The target is the heavy-metal-associated domain-containing protein from Hymenobacter, possibly a single domain of it: MLLPDLEIFRTSLTCPVAAAALRERLLRGLPDGARVSFDLDDCDRVLRVHTPGRPLDVARVVATLRESGYLCEPLPD

The starting binder is a nanobody of 115 residues: QLQLVESGGGLVQAGGSMRLSCAASRNIENDYVGWHRQAPGKQRELVAKIRRRYASYADSVKGRFTISRDNTKNTVYLQMNSLKVEDTAVYYCAAFSYEDFEKYWGQGTQVTVSS

The site is a face of target strands carrying Leu6, Ile8, Arg10, Arg35, Ser37, Asp39, Arg48 and His50, bordered by an acidic loop from Asp41 to Asp44 and a tail of Leu75, Pro76 and Asp77. The nanobody's CDR1 and CDR3 loops meet the strands, while CDR2 reaches the acidic loop and tail. Numbering is sequential along each chain and follows no antibody scheme.

No experimental data stand behind these structures or binding outcomes; all are predictions. Each step makes replacements in the parent sequence, meaning the best binder so far.

## Step 1: positions 54 and 96

In the variant with Tyr54 to Arg and Phe96 to Trp, predicted recognition of the target is poorer. In the parent, Tyr54 of CDR2 hydrogen-bonds to target Asp44 and rests against the tail, while Phe96 of CDR3 lies on target Arg48. The variant cannot be placed reliably, so its contacts offer no explanation. The parent stays.

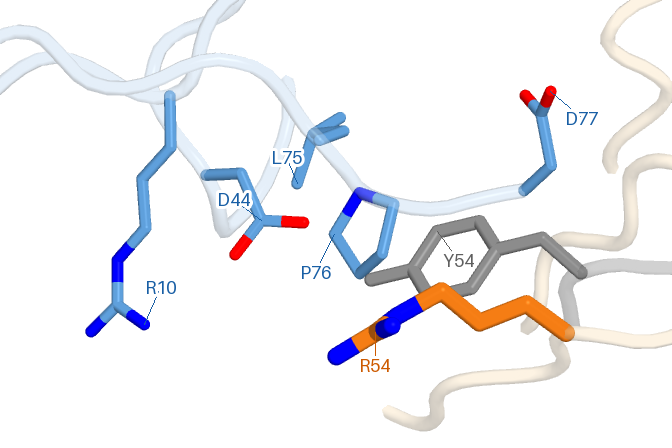
Tyr54 to Arg near target Asp44, Leu75 and Pro76, with the old side chain gray, the new one orange and target residues blue. Each close-up shows one of several predicted models, with close polar atoms joined by dashes; the discussion ignores those that don't recur across predictions.

## Step 2: positions 54 and 98

With Tyr54 to Arg and Tyr98 to Leu, predicted affinity rises sharply. Leu98 in CDR3 keeps the tyrosine's contact with target Leu6 and its backbone hydrogen bond to Arg35, whereas Arg54 only grazes target Pro76. Elsewhere, binder Tyr32 gains a hydrogen bond to target Asp77 and binder Arg44 a salt bridge to Asp41, though binder Arg52 loses its bridge to Asp77.

Leucine may fit the hydrophobic patch more easily, but neither replacement is tested alone. Both enter the parent sequence.

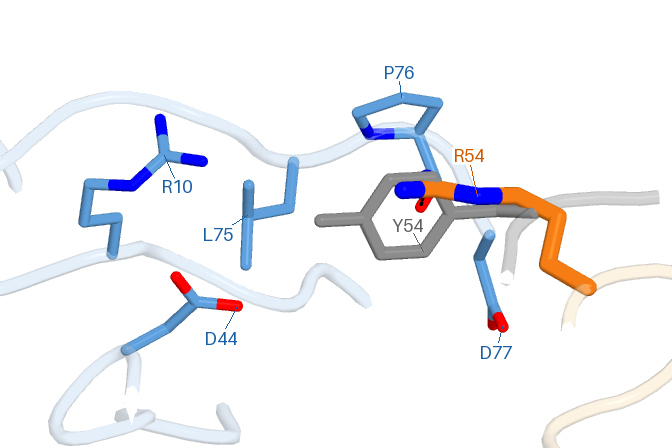
Tyr54 to Arg beside target Arg10, Asp44 and Pro76.

## Step 3: positions 98 and 101

Benchmarked against the parent sequence, the variant with Leu98 to Tyr and Phe101 to Asp ranks far lower for predicted binding. Phe101 in CDR3 spreads across the target strands, including Arg35, Ser37, Arg48 and His50. A small, charged aspartate probably cannot cover that surface, although no dependable model emerges and the reversal at 98 may contribute.

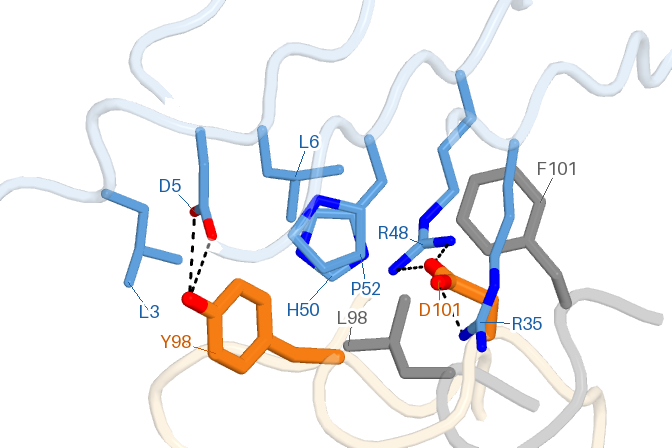
Phe101 to Asp and Leu98 to Tyr, with target Leu6, Arg35, Arg48 and His50.

## Step 4: positions 32 and 51

Here Tyr32 to Met and Arg51 to Val are examined, and modelled binding is diminished. Tyr32 in CDR1 touches target Ile8 and Arg48 and hydrogen-bonds to Asp77; methionine reaches only target Val46. Position 51 in CDR2 makes marginal contact before and after, so the loss at 32 seems the likelier cause.

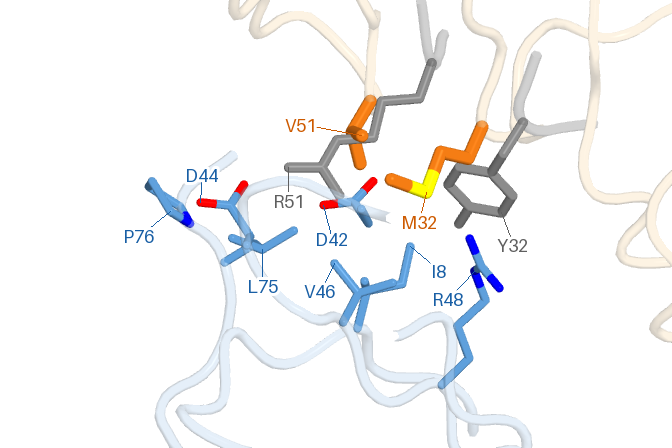
Tyr32 to Met and Arg51 to Val near target Ile8, Val46 and Arg48.

## Step 5: positions 101 and 103

In the variant with Phe101 to Tyr and Lys103 to Tyr, computed recognition is much poorer. The salt bridge from Lys103 in CDR3 to target Asp39 disappears, and the binder sits differently, with Tyr101 on target Val58, Ala59 and Val62, and Tyr103 on target Leu2 and Leu3. Either the added hydroxyl at 101 or the lost charge could disfavor the original arrangement.

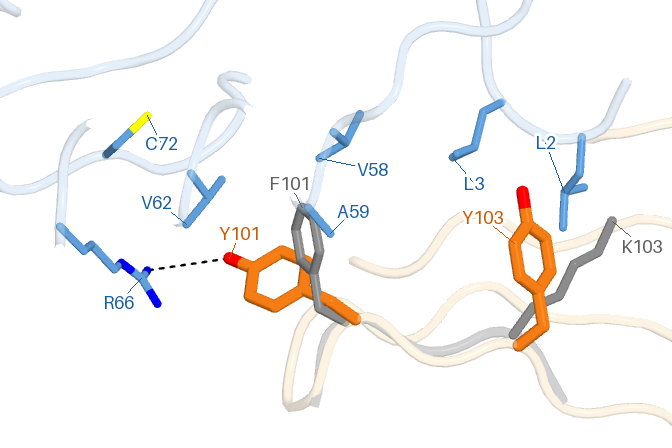
Phe101 to Tyr and Lys103 to Tyr near target Leu2, Leu3, Val58 and Val62, with the old binder laid onto the new pose.

## Step 6: positions 96 and 103

With Phe96 to Tyr and Lys103 to Arg, expected affinity falls steeply. The parent's Phe96 sits against target Ser37 and Arg48, and its Lys103 pairs with target Asp39. Both replacements are conservative, yet no reliable complex results, suggesting that at least one position is sensitive to exact shape.

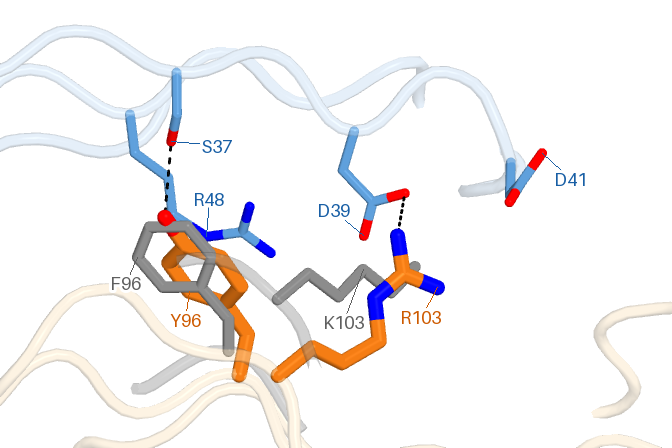
Phe96 to Tyr and Lys103 to Arg beside target Ser37, Asp39 and Arg48.

## Step 7: positions 32 and 96

Against the parent sequence, the variant with Tyr32 to Thr and Phe96 to Trp ranks far lower for predicted binding. Both original rings touch target Arg48. Shrinking one and enlarging the other may spoil the fit around it, but the variant's placement is too uncertain to tell.

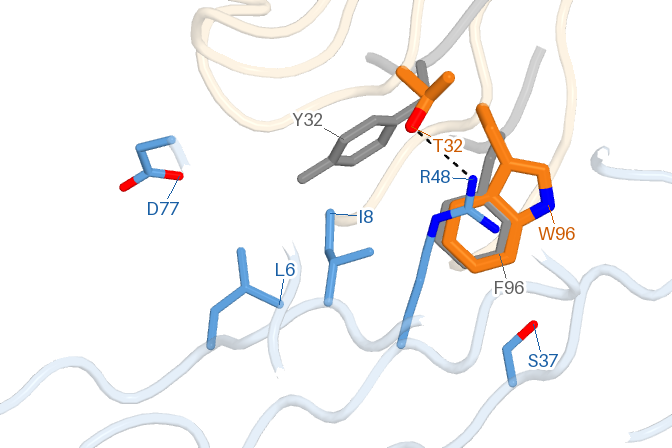
Phe96 to Trp and Tyr32 to Thr, with target Ile8, Ser37, Arg48 and Asp77.

## Step 8: positions 51 and 101

This step examines Arg51 to Gln and Phe101 to Val. Computed binding is greatly diminished, and no trustworthy pose is found. Arg51 only brushes target Asp77 in the parent, so suspicion falls on valine, which is hydrophobic but probably too short to span the strands as phenylalanine does.

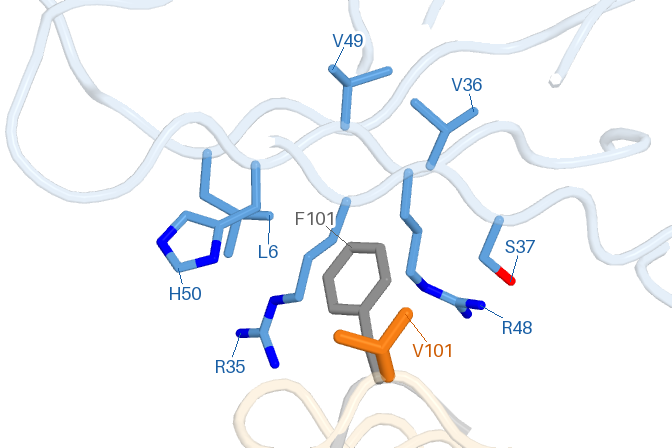
Phe101 to Val near target Arg35, Arg48 and His50, with the variant laid onto the earlier design's pose.

## Step 9: positions 52 and 101

In the variant with Arg52 to Lys and Phe101 to Asp, predicted recognition is far poorer. Arg52 in CDR2 has no stable contact in this parent, and lysine preserves its charge. The new contacts are unresolved, but the result again points to the missing ring at 101, for which an acid seems no substitute even beside target arginines.

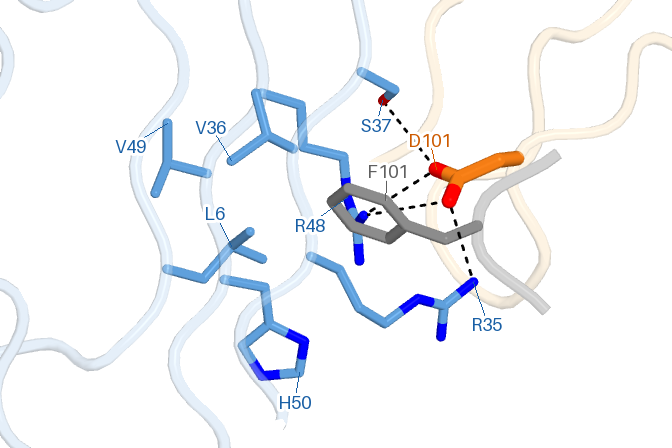
Phe101 to Asp among target Arg35, Ser37, Arg48 and His50.

## Step 10: positions 51 and 96

With Arg51 to Val and Phe96 to Glu, modelled affinity drops a long way. Glutamate could in principle pair with target Arg48, but no convincing complex supports that. Since Arg51 makes little contact, a plausible reading is that position 96 needs a flat ring against the target arginine.

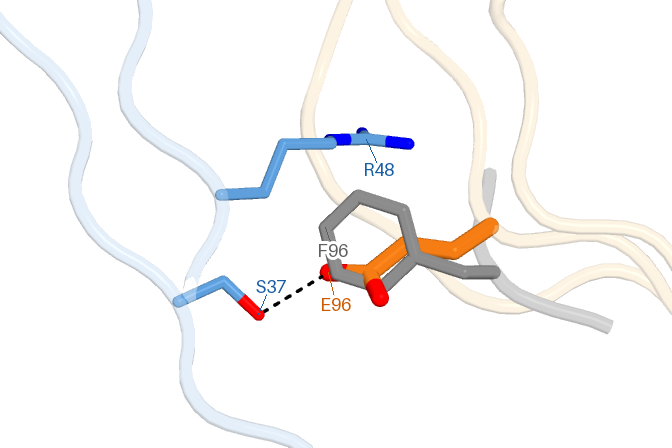
Phe96 to Glu beside target Ser37 and Arg48.

## Step 11: positions 96 and 98

Compared with the parent sequence, the variant with Phe96 to Tyr and Leu98 to Asn ranks much lower for predicted binding. Both add polarity where nonpolar side chains meet the target, at Ser37 and Arg48 for the first and Leu6 for the second. Burying those polar groups may be costly, though there is no reliable structure to check.

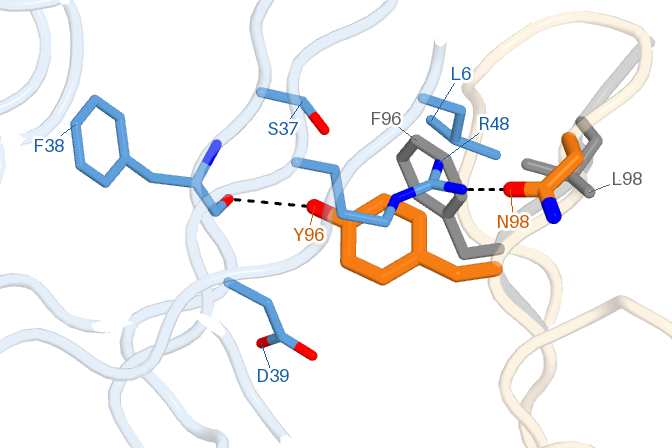
Phe96 to Tyr and Leu98 to Asn near target Leu6, Ser37 and Arg48.

## Step 12: positions 32 and 100

Here the replacements are Tyr32 to His and Asp100 to Pro, and predicted binding is diminished. Histidine keeps contact with target Ile8 and hydrogen-bonds to Arg48, but loses the bond to Asp77. Position 100 in CDR3 only skims target Arg35 either way. Its neighbor Glu99 trades a backbone hydrogen bond to that arginine for a salt bridge, perhaps because proline reshapes the loop.

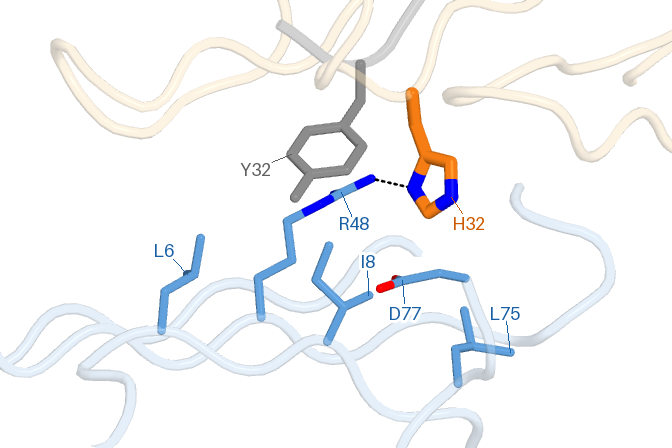
Tyr32 to His, with target Ile8, Arg48 and Asp77.

## Step 13: positions 32 and 54

In the variant with Tyr32 to Glu and Arg54 to Tyr, predicted recognition is far better. Glu32 still lies against target Ile8 and Arg48 and now forms a salt bridge with the latter, despite the like charge of target Asp42 nearby. Tyr54 hydrogen-bonds to target Arg10 and Asp44 and rests on Leu75 and Pro76. Binder Leu46, Lys49 and Arg51 also gain packing, while binder Arg44 loses its salt bridge.

The charge pair and the restored ring may both contribute, and both are carried into the parent sequence.

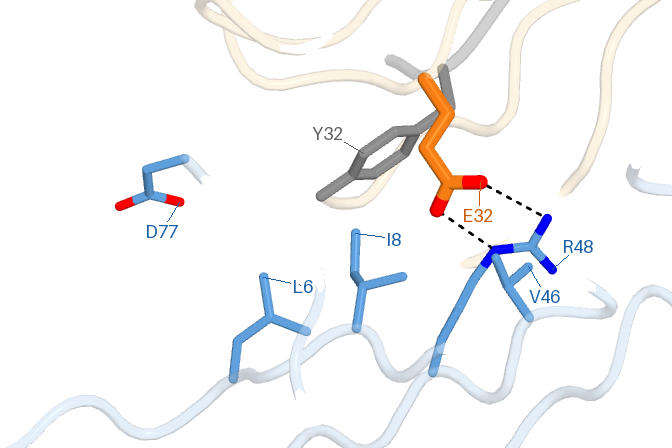
Tyr32 to Glu beside target Ile8, Val46 and Arg48.

## Step 14: positions 30 and 54

With Asn30 to Asp and Tyr54 to Arg, computed affinity falls. Position 30 in CDR1 has no lasting contact in either form. Arg54 makes a salt bridge to target Asp44 and keeps Pro76, but loses Leu75 and brings positive charge close to target Arg10. Tyrosine appears better suited to this mixed-charge spot, which hints that Leu98 drives the gain in step 2.

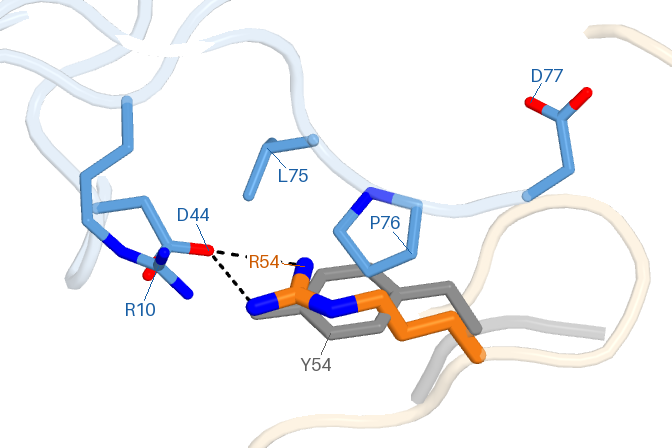
Tyr54 to Arg among target Arg10, Asp44, Leu75 and Pro76.

## Step 15: positions 54 and 103

Benchmarked against the parent sequence, the variant with Tyr54 to Val and Lys103 to Tyr ranks far lower for modelled binding. Valine loses the hydrogen bonds to target Arg10 and Asp44 and scarcely reaches the tail. Tyr103 touches and hydrogen-bonds to target Asp39 and Arg48, but gives up the salt bridge. Either loss could outweigh the new contacts.

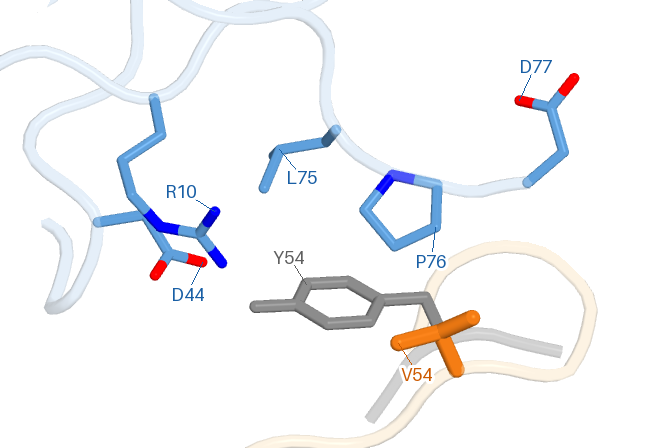
Tyr54 to Val near target Arg10, Asp44, Pro76 and Asp77.

## Step 16: positions 32 and 96

Here Glu32 to Thr and Phe96 to Trp are examined. Expected binding is greatly diminished. Threonine offers target Arg48 a hydrogen bond in place of the salt bridge and no longer touches Ile8. Tryptophan keeps contact with target Arg48 and adds Ser37, so the visible loss is at 32, although every variant carrying Trp96 falls below its parent.

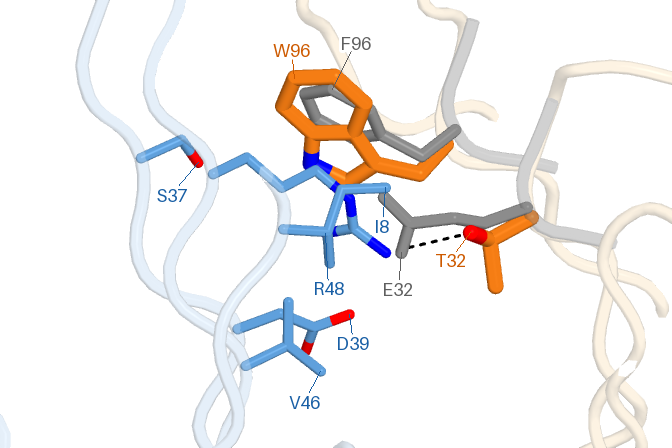
Glu32 to Thr and Phe96 to Trp, with target Ile8, Ser37 and Arg48.

## Step 17: positions 96 and 101

In the variant with Phe96 to Glu and Phe101 to Tyr, computed recognition is much poorer. Both phenylalanines contact target Arg48 in the parent, and the more polar pair probably disrupts that packing. Without a credible pose, the contacts cannot say which replacement matters more.

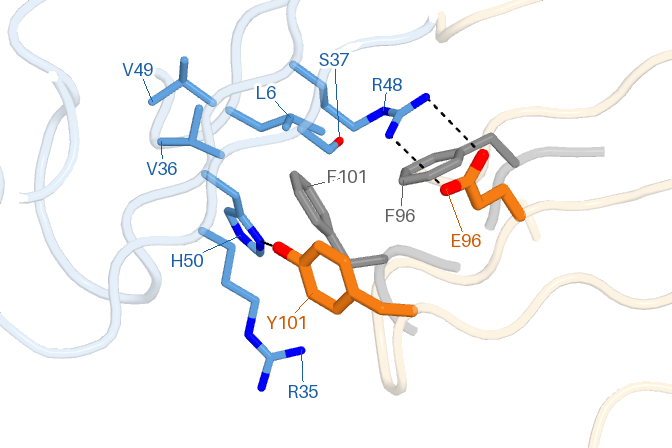
Phe101 to Tyr and Phe96 to Glu near target Arg35, Ser37, Arg48 and His50.

## Step 18: positions 32 and 99

With Glu32 to Ser and Glu99 to Asp, predicted affinity falls sharply. Asp99 preserves the CDR3 backbone hydrogen bond to target Arg35. Serine, like threonine, loses target Ile8 and makes only a hydrogen bond to Arg48, while binder Tyr54 loses its bond to target Arg10. This supports a role for glutamate's reach and charge at 32.

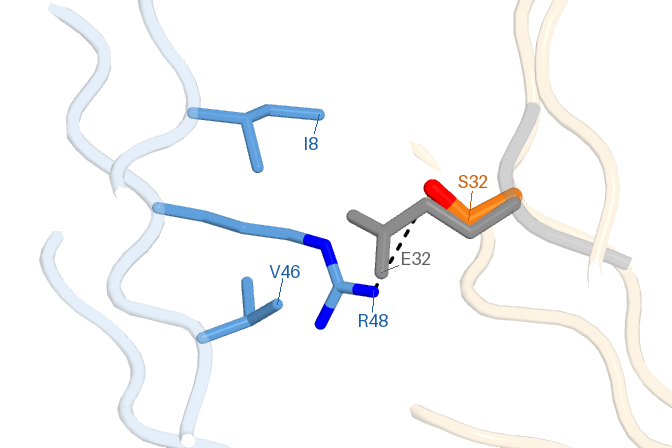
Glu32 to Ser beside target Ile8, Val46 and Arg48.

## Step 19: positions 100 and 101

Against the parent sequence, the variant with Asp100 to Gly and Phe101 to Met ranks far lower for predicted binding. Methionine still touches target Arg35 and Arg48 but misses Val36, Ser37 and His50, and binder Leu98 loses its backbone bond to Arg35. Position 100 remains peripheral, though glycine may loosen the loop and compound the loss of the ring.

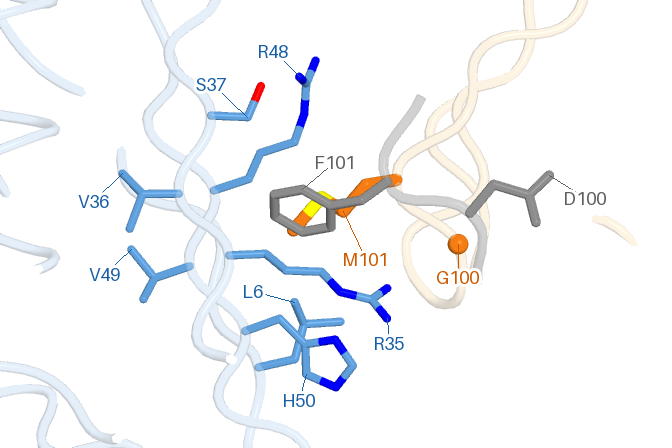
Phe101 to Met and Asp100 to Gly, with target Arg35, Val36, Ser37, Arg48 and His50.

## What the target wants

The best design is the step 13 variant: QLQLVESGGGLVQAGGSMRLSCAASRNIENDEVGWHRQAPGKQRELVAKIRRRYASYADSVKGRFTISRDNTKNTVYLQMNSLKVEDTAVYYCAAFSLEDFEKYWGQGTQVTVSS

It differs from the start by Tyr32 to Glu and Tyr98 to Leu, ranks far higher for predicted binding, and has a confidently modelled interface.

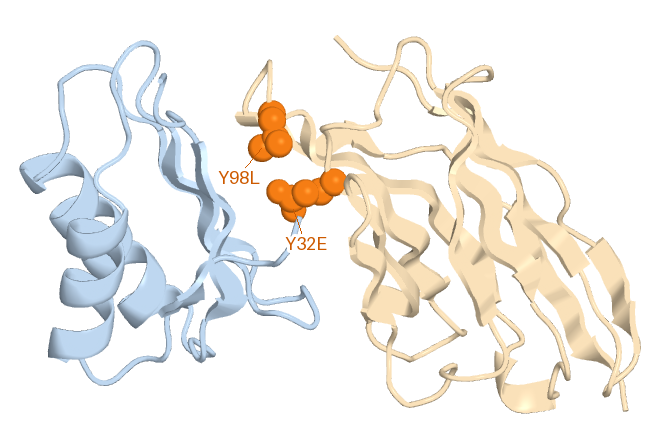
The whole final complex, target pale blue and binder pale orange, with the changed side chains Glu32 and Leu98 as orange spheres.

The predictions favor a binder built around target Arg48, with Phe96 and Phe101 against it and Glu32 supplying the opposite charge. They favor leucine at 98 beside target Leu6 and Ile8, and a CDR3 backbone that hydrogen-bonds to target Arg35 through positions 98 and 99. At the edge, binder Tyr54 suits target Arg10, Asp44 and the tail. Positive side chains meet the target's acids: Lys103 pairs with Asp39, Arg52 with Asp77, and Lys49, which is never varied, with Asp42 and Asp44.

The predictions disfavor variants that replace either phenylalanine, even with another aromatic, as well as those with a short neutral residue at 32, valine at 54, asparagine at 98 or a substitute for Lys103. Arginine at 54 appears tolerated but less suitable than tyrosine. Because every step pairs two replacements, these preferences are inferences, best supported at 96 and 101, where the pattern recurs with different partners.